# Reviewing an antibody Fv against a peptidoglycan-binding protein

The target was a peptidoglycan-binding protein, possibly a single domain of it. Its site consisted mainly of a glycine-rich loop and a neighbouring helix.

Target sequence: MENGSSGDDVVQLQRSLAECNGISVGRWGADGEYGGDTESAVRTFQQGHNLSPDGVYGPATRSAMLWNVYDYSGNWTGCRHL

Starting Fv: VH: QVQLQESGPGLVKPSETLSLTCTVSGGSITGSWVDLGWIRQPPGKGLEWIGSIYESESIDYNPSLKSRVTISVDTSKNQFSLKMNSMTAADTAVYYCARSQLHIYIVHSRPGREYEVYWGQGTLVTVSS VL: QSALTQPPSVSGAPGQRVAISCTGSSANFKNPDNLHWYQQLPRTAPKLLIYGSSNRPSGVPDRFSGSQSGTSASLVITGLQPEDEADYFCQSVDYDIYAIVFGTGTKVTVL

Predicted starting complex, target first:
């Protein structure tokens, strides 16, 4: 995912950055649009985890992040690596 | 407890610029998740968002007012300000400042959210010749 | 849309239940975390009553509750008391224009 991406995957990224990684995605929150605020949040995460700080969400960033994880029944189980 | 107080002139002439300052005590105007806003309410009417500055960097304005509004911060005085150009009688209202902050807690069973917002007592601005 | 629609007024006797609706477009109800309710007593500033559709801040009595479904939200006051006579506003984000928007306001009268 990168600037210009949209949809439910972006919402999950935005919520997980805020709720599990303590990084704000801007005033508008998890709006499902990978814009400048989300790019800046991803870049901040990458810098804090010794990743290339390009603001582009990819496999290395995904693996380093904590994510909101739900069980089969839809119950939240915590912030976890995937 | 966070407290906010608006200050500025109560009377503004048509076509002139309104300048208001909000002084915040009991909490910082800087930091993560802090949003500082200006809202107005014409007498006997509803609330209208004017604009806000998020984390002292990101400024957004009501699109209907954007061409004549500027919001700024003075971190050394823990204050933020509103300027509104080209005032008319339609701009007569009580002007409020507000500070909000989102707190996110990671608890054992779910992420918790706490949201706080405090408003100033408001200041009436009358636009009259 | 620049405002969320609320009934202009509702009334009830002490001890009764009143409900206030807040309606808008899908752009206004995209994220329930953005839906808030304020109480404004006469000649005072608004006070946060409900945040994130259904959460009560510390100090707000549990007779106030909120919910959201689809393009509608509701504030419910049970056990209505004389001090609840006030104006009530919902607030959300309009994601079509990226603006904070308020509801038209509802006056609650205690009979």
């Amino acid at each position: 995912m990168e600037n210009g991406s949209s949809g439910d995957d972006v919402v999950q990224l935005q919520r997980s950055l805020a709720e599990c990684n303590g990084i704000s995605v801007g005033r508008w929150g998890a709006d499902g649009e990978y814009g400048g605020d989300t790019e800046s949040a991803v870049r901040t995460f990458q810098q804090g985890h010794n990743l290339s700080p390009d603001g582009v969400y990819g496999p290395a960033t995904r693996s380093a992040m904590l994510w909101n994880v739900y069980d089969y029944s839809g119950n939240w189980t915590g912030c976890r690596h995937l | 407890q966070v407290q906010l107080q608006e200050s500025g002139p109560g009377l503004v002439k048509p076509s002139e610029t309104l300048s208001l300052t909000c002084t915040v005590s009991g909490g910082s105007i800087t930091g993560s998740w802090v949003d500082l806003g200006w809202i107005r309410q014409p007498p006997g009417k509803g609330l209208e968002w004017i604009g806000s500055i998020y984390e002292s960097e990101s400024i957004d304005y009501n699109p209907s007012l954007k061409s004549r509004v500027t919001i700024s911060v003075d971190t050394s005085k823990n204050q933020f300000s509103l300027k509104m150009n080209s005032m008319t009688a339609a701009d007569t209202a009580v002007y409020y400042c507000a500070r909000s902050q989102l707190h996110i807690y990671i608890v054992h069973s779910r992420p918790g959210r706490e949201y706080e917002v405090y408003w100033g007592q408001g200041t009436l601005v009358t636009v009259s010749s | 849309q620049s405002a969320l629609t609320q009934p202009p007024s509702v009334s009830g006797a002490p001890g009764q239940r009143v409900a206030i609706s807040c309606t808008g477009s899908s752009a206004n109800f995209k994220n329930p975390d953005n839906l808030h309710w304020y109480q404004q007593l006469p000649r005072t500033a608004p006070k946060l009553l409900i945040y994130g559709s259904s959460n009560r801040p510390s100090g707000v009595p549990d007779r106030f509750s909120g919910s959201q479904s689809g393009t509608s939200a509701s504030l419910v006051i049970t056990g209505l008391q004389p001090e609840d006579e006030a104006d009530y506003f919902c607030q959300s984000v309009d994601y079509d224009i990226y603006a904070i928007v308020f509801g038209t306001g509802t006056k609650v009268t205690v009979l």

Numbering is sequential along each chain; binder residues are marked heavy or light. All structures and binding effects here were predicted by computation, not measured.

At the start, target R27 formed salt bridges with heavy D35 and D60, while target W28 and D31 met light CDR3. Heavy W33 lay against target A18 and G22 to S24, and heavy CDR3 reached target R15, E19 and W76.

## 1. Heavy Y54F/R110K

With heavy Y54F/R110K, predicted affinity was neither gained nor lost. In CDR2, phenylalanine kept the packing against target G26 and R27 but lacked the hydroxyl that had bonded to S24. In CDR3, lysine only grazed target W76, where arginine had packed, and heavy I106 picked up that contact. The lost interactions seemed dispensable or compensated, and the starting design remained the incumbent.

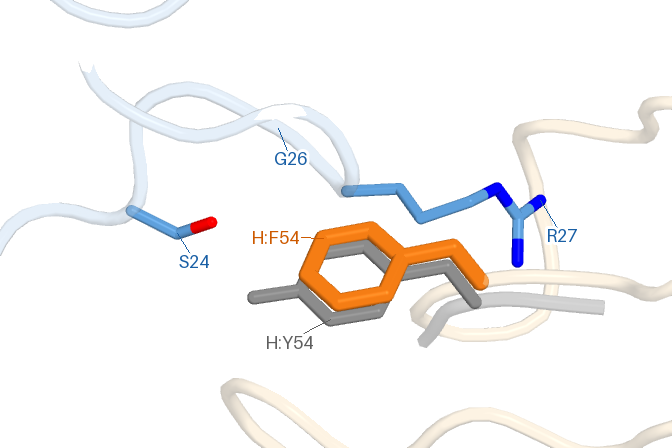
Heavy Y54F, with the old side chain gray, the new one orange, and target S24, G26 and R27 blue. Throughout, dashed lines are the polar contacts of just the one model drawn; the text counts only contacts that most of the models share.

## 2. Light N34F

When light N34F was introduced, predicted binding improved. The CDR1 asparagine had hardly reached target W28, whereas phenylalanine rested against both W28 and G29. A larger, nonpolar side chain probably covered the indole and adjoining backbone better than a small amide. This mutant became the incumbent.

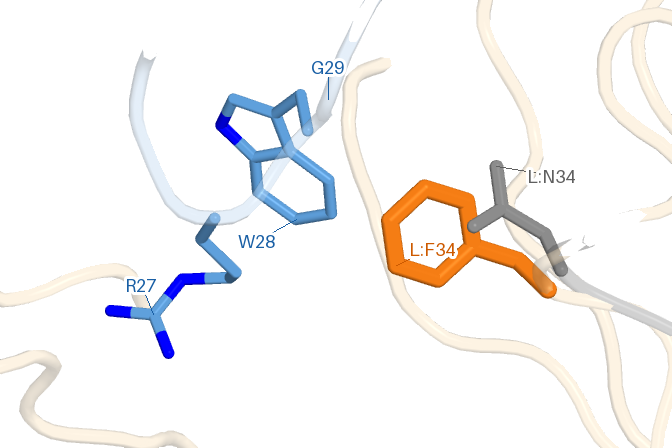
Light N34F beside target R27, W28 and G29.

## 3. Heavy R113Y/light N31L

Heavy R113Y/light N31L probably improved binding, according to the prediction. The CDR3 arginine had formed a salt bridge with target E19 but sat near the positive target R15. Tyrosine hydrogen-bonded to E19 and packed against it without that repulsion. In light CDR1, leucine settled on target G29 and A30, where asparagine had only brushed W28 and A30. Either swap could have supplied the gain, and both were carried forward.

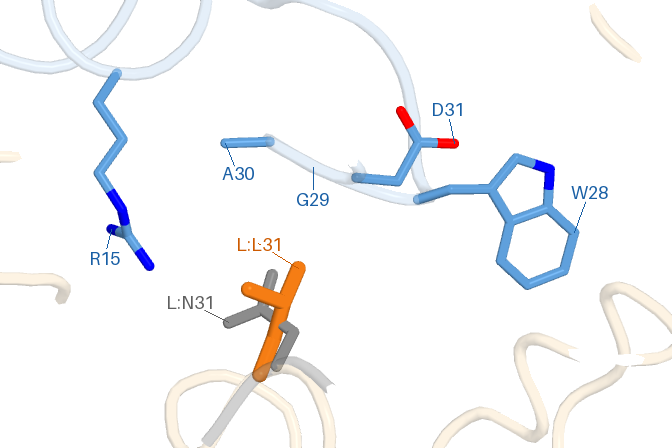
Light N31L with target W28, G29, A30 and D31.

## 4. Heavy W33G/D60N

Heavy W33G/D60N appeared to impair modelled binding. Glycine in CDR1 gave up the tryptophan's packing on target A18, I23 and S24, and heavy Y54 also lost its packing on S24. Asparagine in CDR2 stayed against target R27 and W28, with a hydrogen bond replacing the salt bridge. Losing the broad indole surface was a plausible cause, though the swaps were not separated. The incumbent stood.

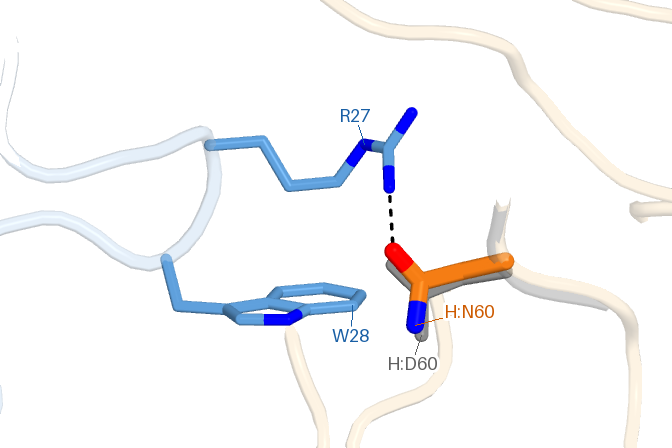
Heavy D60N next to target R27 and W28.

## 5. Light D33H/F34L

Per the model, binding after light D33H/F34L fell far below the incumbent's. In CDR1, the aspartate had been in marginal contact with target R15, and the phenylalanine had covered W28 and G29. The mutant could not be placed reliably on the target, so no new contacts explained the drop. Neither swap was kept.

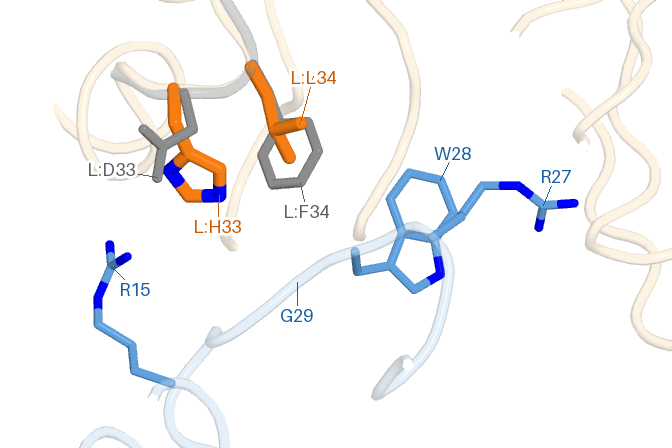
Light D33H/F34L laid onto the earlier design's pose, near target R15, W28 and G29.

## 6. Heavy S58Y

As a result of heavy S58Y, much predicted affinity was lost, and the serine was retained. This CDR2 position kept its backbone hydrogen bond to target R27. Elsewhere, light F34 gained contact with R27 and heavy I104 came away from target E19. The bulky ring may have shifted how the Fv sat, but the local contacts did not account for so large a loss.

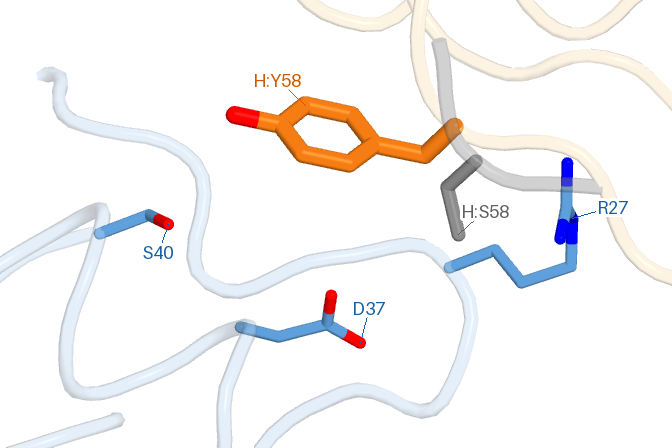
Heavy S58Y with target R27, D37 and S40.

## 7. Heavy I53T

Once heavy I53T was introduced, computed binding weakened, so the incumbent stayed. Both residues merely skimmed target R27, leaving no explanation in the contacts. Isoleucine may have supported the shape of CDR2 better than the smaller, polar threonine.

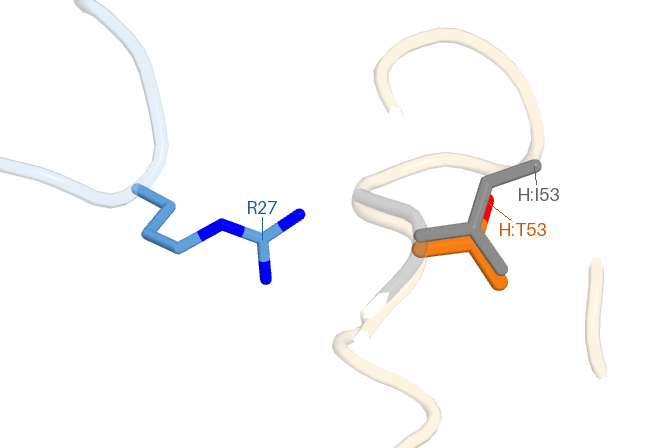
Heavy I53T near target R27.

## 8. Heavy D60E/Y113R

Heavy D60E/Y113R was predicted to impair binding severely. The longer glutamate still lay against target R27 and W28 but lost the salt bridge. Arginine restored both its pairing with target E19 and its unfavourable closeness to R15. Heavy S58 and light F34 gained contacts with target R27, while heavy Y54 lost packing on target S24 and light Y98 lost its hydrogen bond to target D31. Either swap could have driven this rearrangement, and both were dropped.

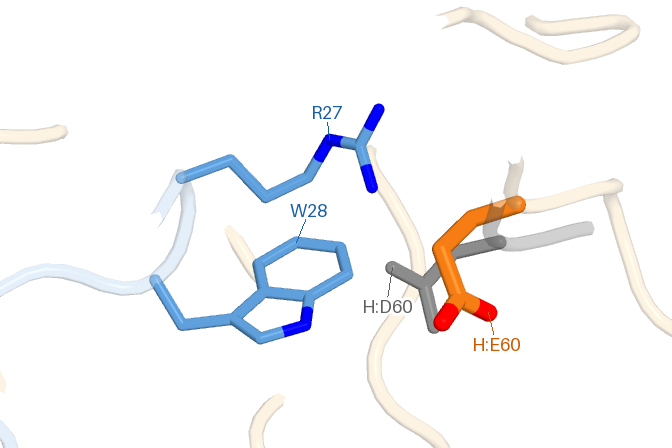
Heavy D60E beside target R27 and W28.

## 9. Light Y95L/Y98V

Light Y95L/Y98V appeared to weaken modelled binding greatly and was discarded. Both CDR3 tyrosines had packed against target W28 and D31, with light Y95 hydrogen-bonding to the W28 backbone and light Y98 to D31. No dependable bound arrangement emerged for the mutant, perhaps because its aliphatic side chains offered neither rings nor hydroxyls.

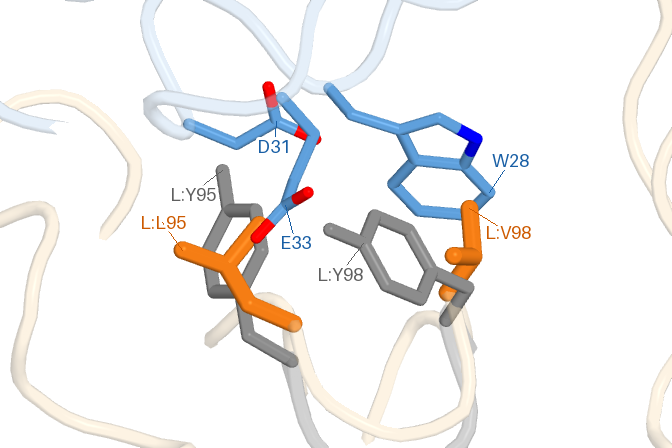
Light Y95L/Y98V overlaid on the earlier design's pose, with target W28, D31 and E33.

## 10. Light Y98L

In the model, binding after light Y98L moved sharply downward, and the Fv's placement was again uncertain. Removing this tyrosine was enough even with light Y95 intact. Hydrophobicity alone apparently could not replace a ring against target W28 and a hydrogen bond to target D31. The incumbent was unchanged.

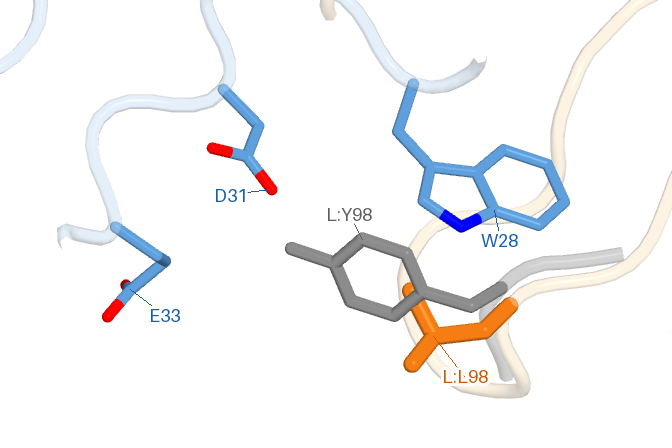
Light Y98L laid onto the earlier design's pose, beside target W28, D31 and E33.

## 11. Heavy R110G/light F34M

Through heavy R110G/light F34M, predicted affinity was gained. Glycine surrendered most of the arginine's contact with target W76 but removed a positive charge near target R15. Methionine kept nonpolar contact with target W28 while giving up G29. Relief of repulsion, a freer heavy CDR3 or a better fit of the flexible methionine could each have helped. Both swaps entered the incumbent.

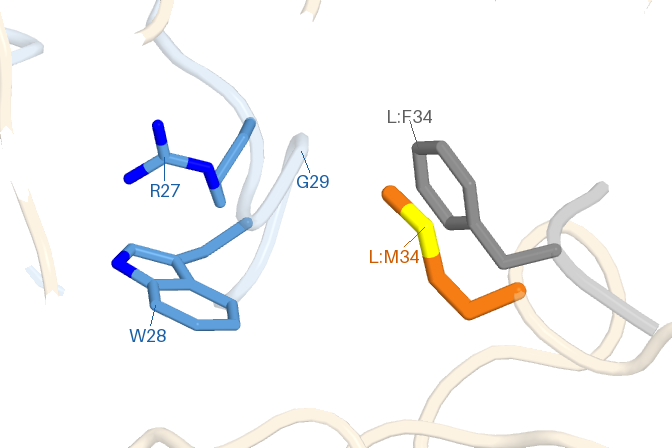
Light F34M with target R27, W28 and G29.

## 12. Light K30R/M34N

With light K30R/M34N introduced, binding was predicted to weaken greatly. The CDR1 lysine had rested on target D31 and bonded to its backbone, and methionine had lain against target W28. The mutant had no trustworthy pose. Asparagine's return fitted the earlier sign that it suited light position 34 poorly, but arginine may also have contributed. The incumbent held.

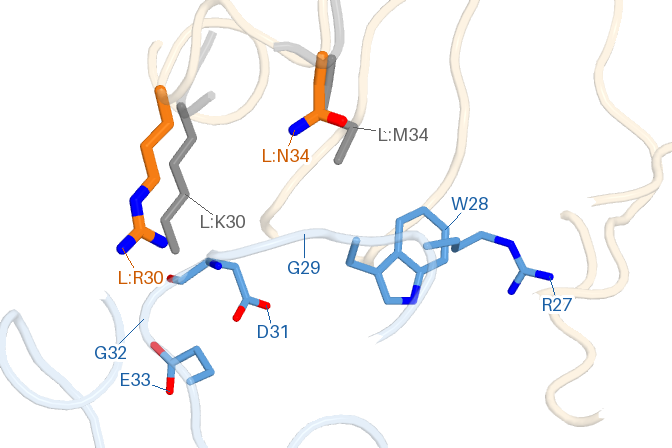
Light K30R/M34N overlaid on the earlier design's pose, near target W28, G29 and D31.

## 13. Heavy S58G/light D33T

Heavy S58G/light D33T probably impaired binding, by a wide computed margin, and was not kept. The serine had made a backbone hydrogen bond with target R27, while the aspartate had scarcely met target R15. Glycine may have loosened heavy CDR2, but without a reliable pose the cause remained open.

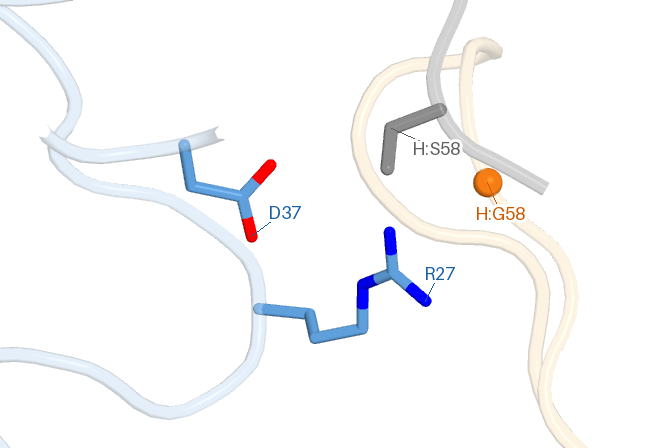
Heavy S58G near target R27 and D37.

## 14. Heavy D60L/I104R

Heavy D60L/I104R appeared to leave predicted binding about the same. Leucine stayed against target R27 and W28 without the salt bridge, and arginine in CDR3 packed against target A18 and E19 as isoleucine had. Heavy S52 and S58 lost their backbone hydrogen bonds to target R27, and heavy Y113 its bond to E19. These polar contacts were perhaps dispensable, unless the new side chains offset their loss. The incumbent was retained.

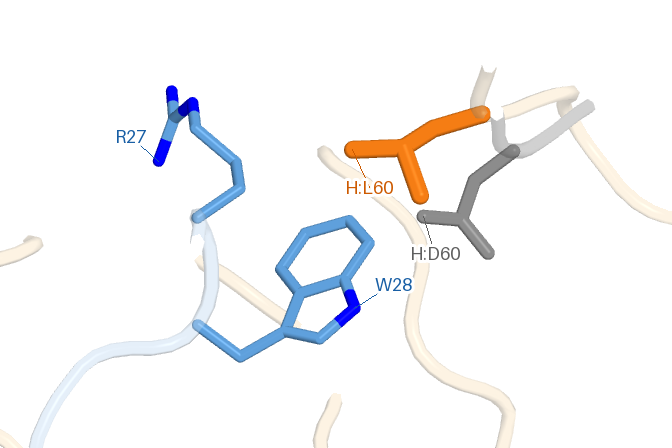
Heavy D60L next to target R27 and W28.

## 15. Heavy W33G/G110R

Per the model, binding after heavy W33G/G110R dropped steeply. Glycine only grazed target S24, where tryptophan had spanned A18 and G22 to S24. Arginine regained target W76 as heavy I106 lost it. Heavy Y54 and S58 made new contacts with target D37, and heavy I104 left target E19, suggesting a shifted heavy chain. Both swaps could have contributed, and neither was adopted.

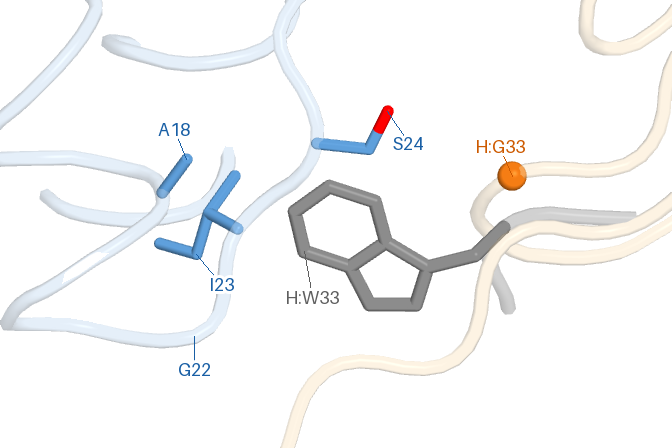
Heavy W33G with target A18, G22, I23 and S24.

## 16. Heavy P111D/light Y98N

Following heavy P111D/light Y98N, a great deal of predicted affinity was lost, and no convincing pose remained. The CDR3 proline had lain against target E19 and W76, so aspartate might have been repelled by E19. However, losing the tyrosine at target W28 and D31 could have sufficed, as with light Y98L. The incumbent stayed.

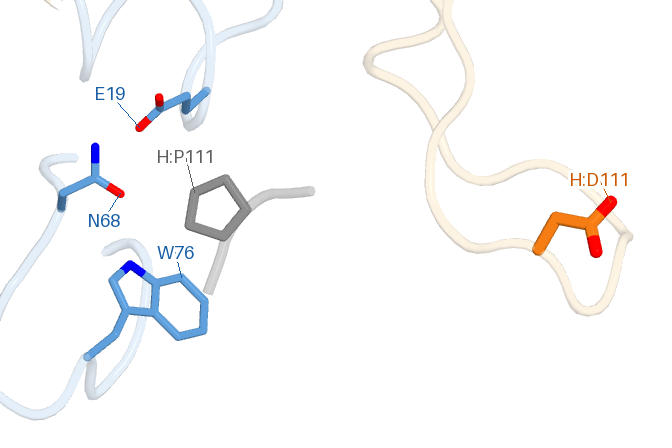
Heavy P111D laid onto the earlier design's pose, with target E19, N68 and W76.

## The final design

The best design was mutant 11, which differed from the start by heavy R110G/R113Y and light N31L/N34M. It was predicted to bind far better than the starting Fv, with a confidently modelled interface.

Final sequence: VH: QVQLQESGPGLVKPSETLSLTCTVSGGSITGSWVDLGWIRQPPGKGLEWIGSIYESESIDYNPSLKSRVTISVDTSKNQFSLKMNSMTAADTAVYYCARSQLHIYIVHSGPGYEYEVYWGQGTLVTVSS VL: QSALTQPPSVSGAPGQRVAISCTGSSANFKLPDMLHWYQQLPRTAPKLLIYGSSNRPSGVPDRFSGSQSGTSASLVITGLQPEDEADYFCQSVDYDIYAIVFGTGTKVTVL

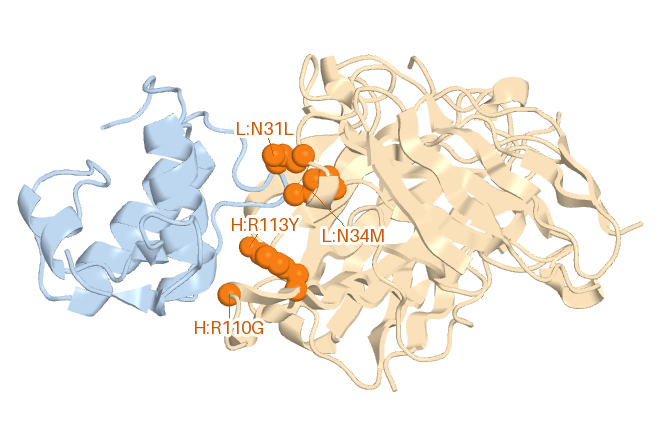
The final complex, with the target pale blue, the binder pale orange and side chains that differ from the start as orange spheres.

## What this target wants

The predictions favoured aromatic and nonpolar cover over target W28 to D31. The clearest evidence was for tyrosine at light 98 and for phenylalanine over asparagine at light 34. Methionine also served at light 34, whereas leucine, tried only with light D33H, fared badly. Light K30, L31 and Y95 completed this patch, though none was tested alone.

Near target R15 and E19, the favoured designs had neutral residues at heavy 110 and 113, although those gains came alongside light-chain swaps. They also kept the large heavy W33 over target A18 and G22 to S24, and heavy I53 and S58 near target R27. Heavy D35 and D60 paired with R27, but the D60 salt bridge seemed negotiable, as did the heavy Y54 hydroxyl.

The predictions argued against leucine at light 98, tyrosine at heavy 58 and threonine at heavy 53. More tentatively, from paired swaps, they disfavoured stripping heavy W33, replacing light D33 and returning arginine to heavy 110 or 113.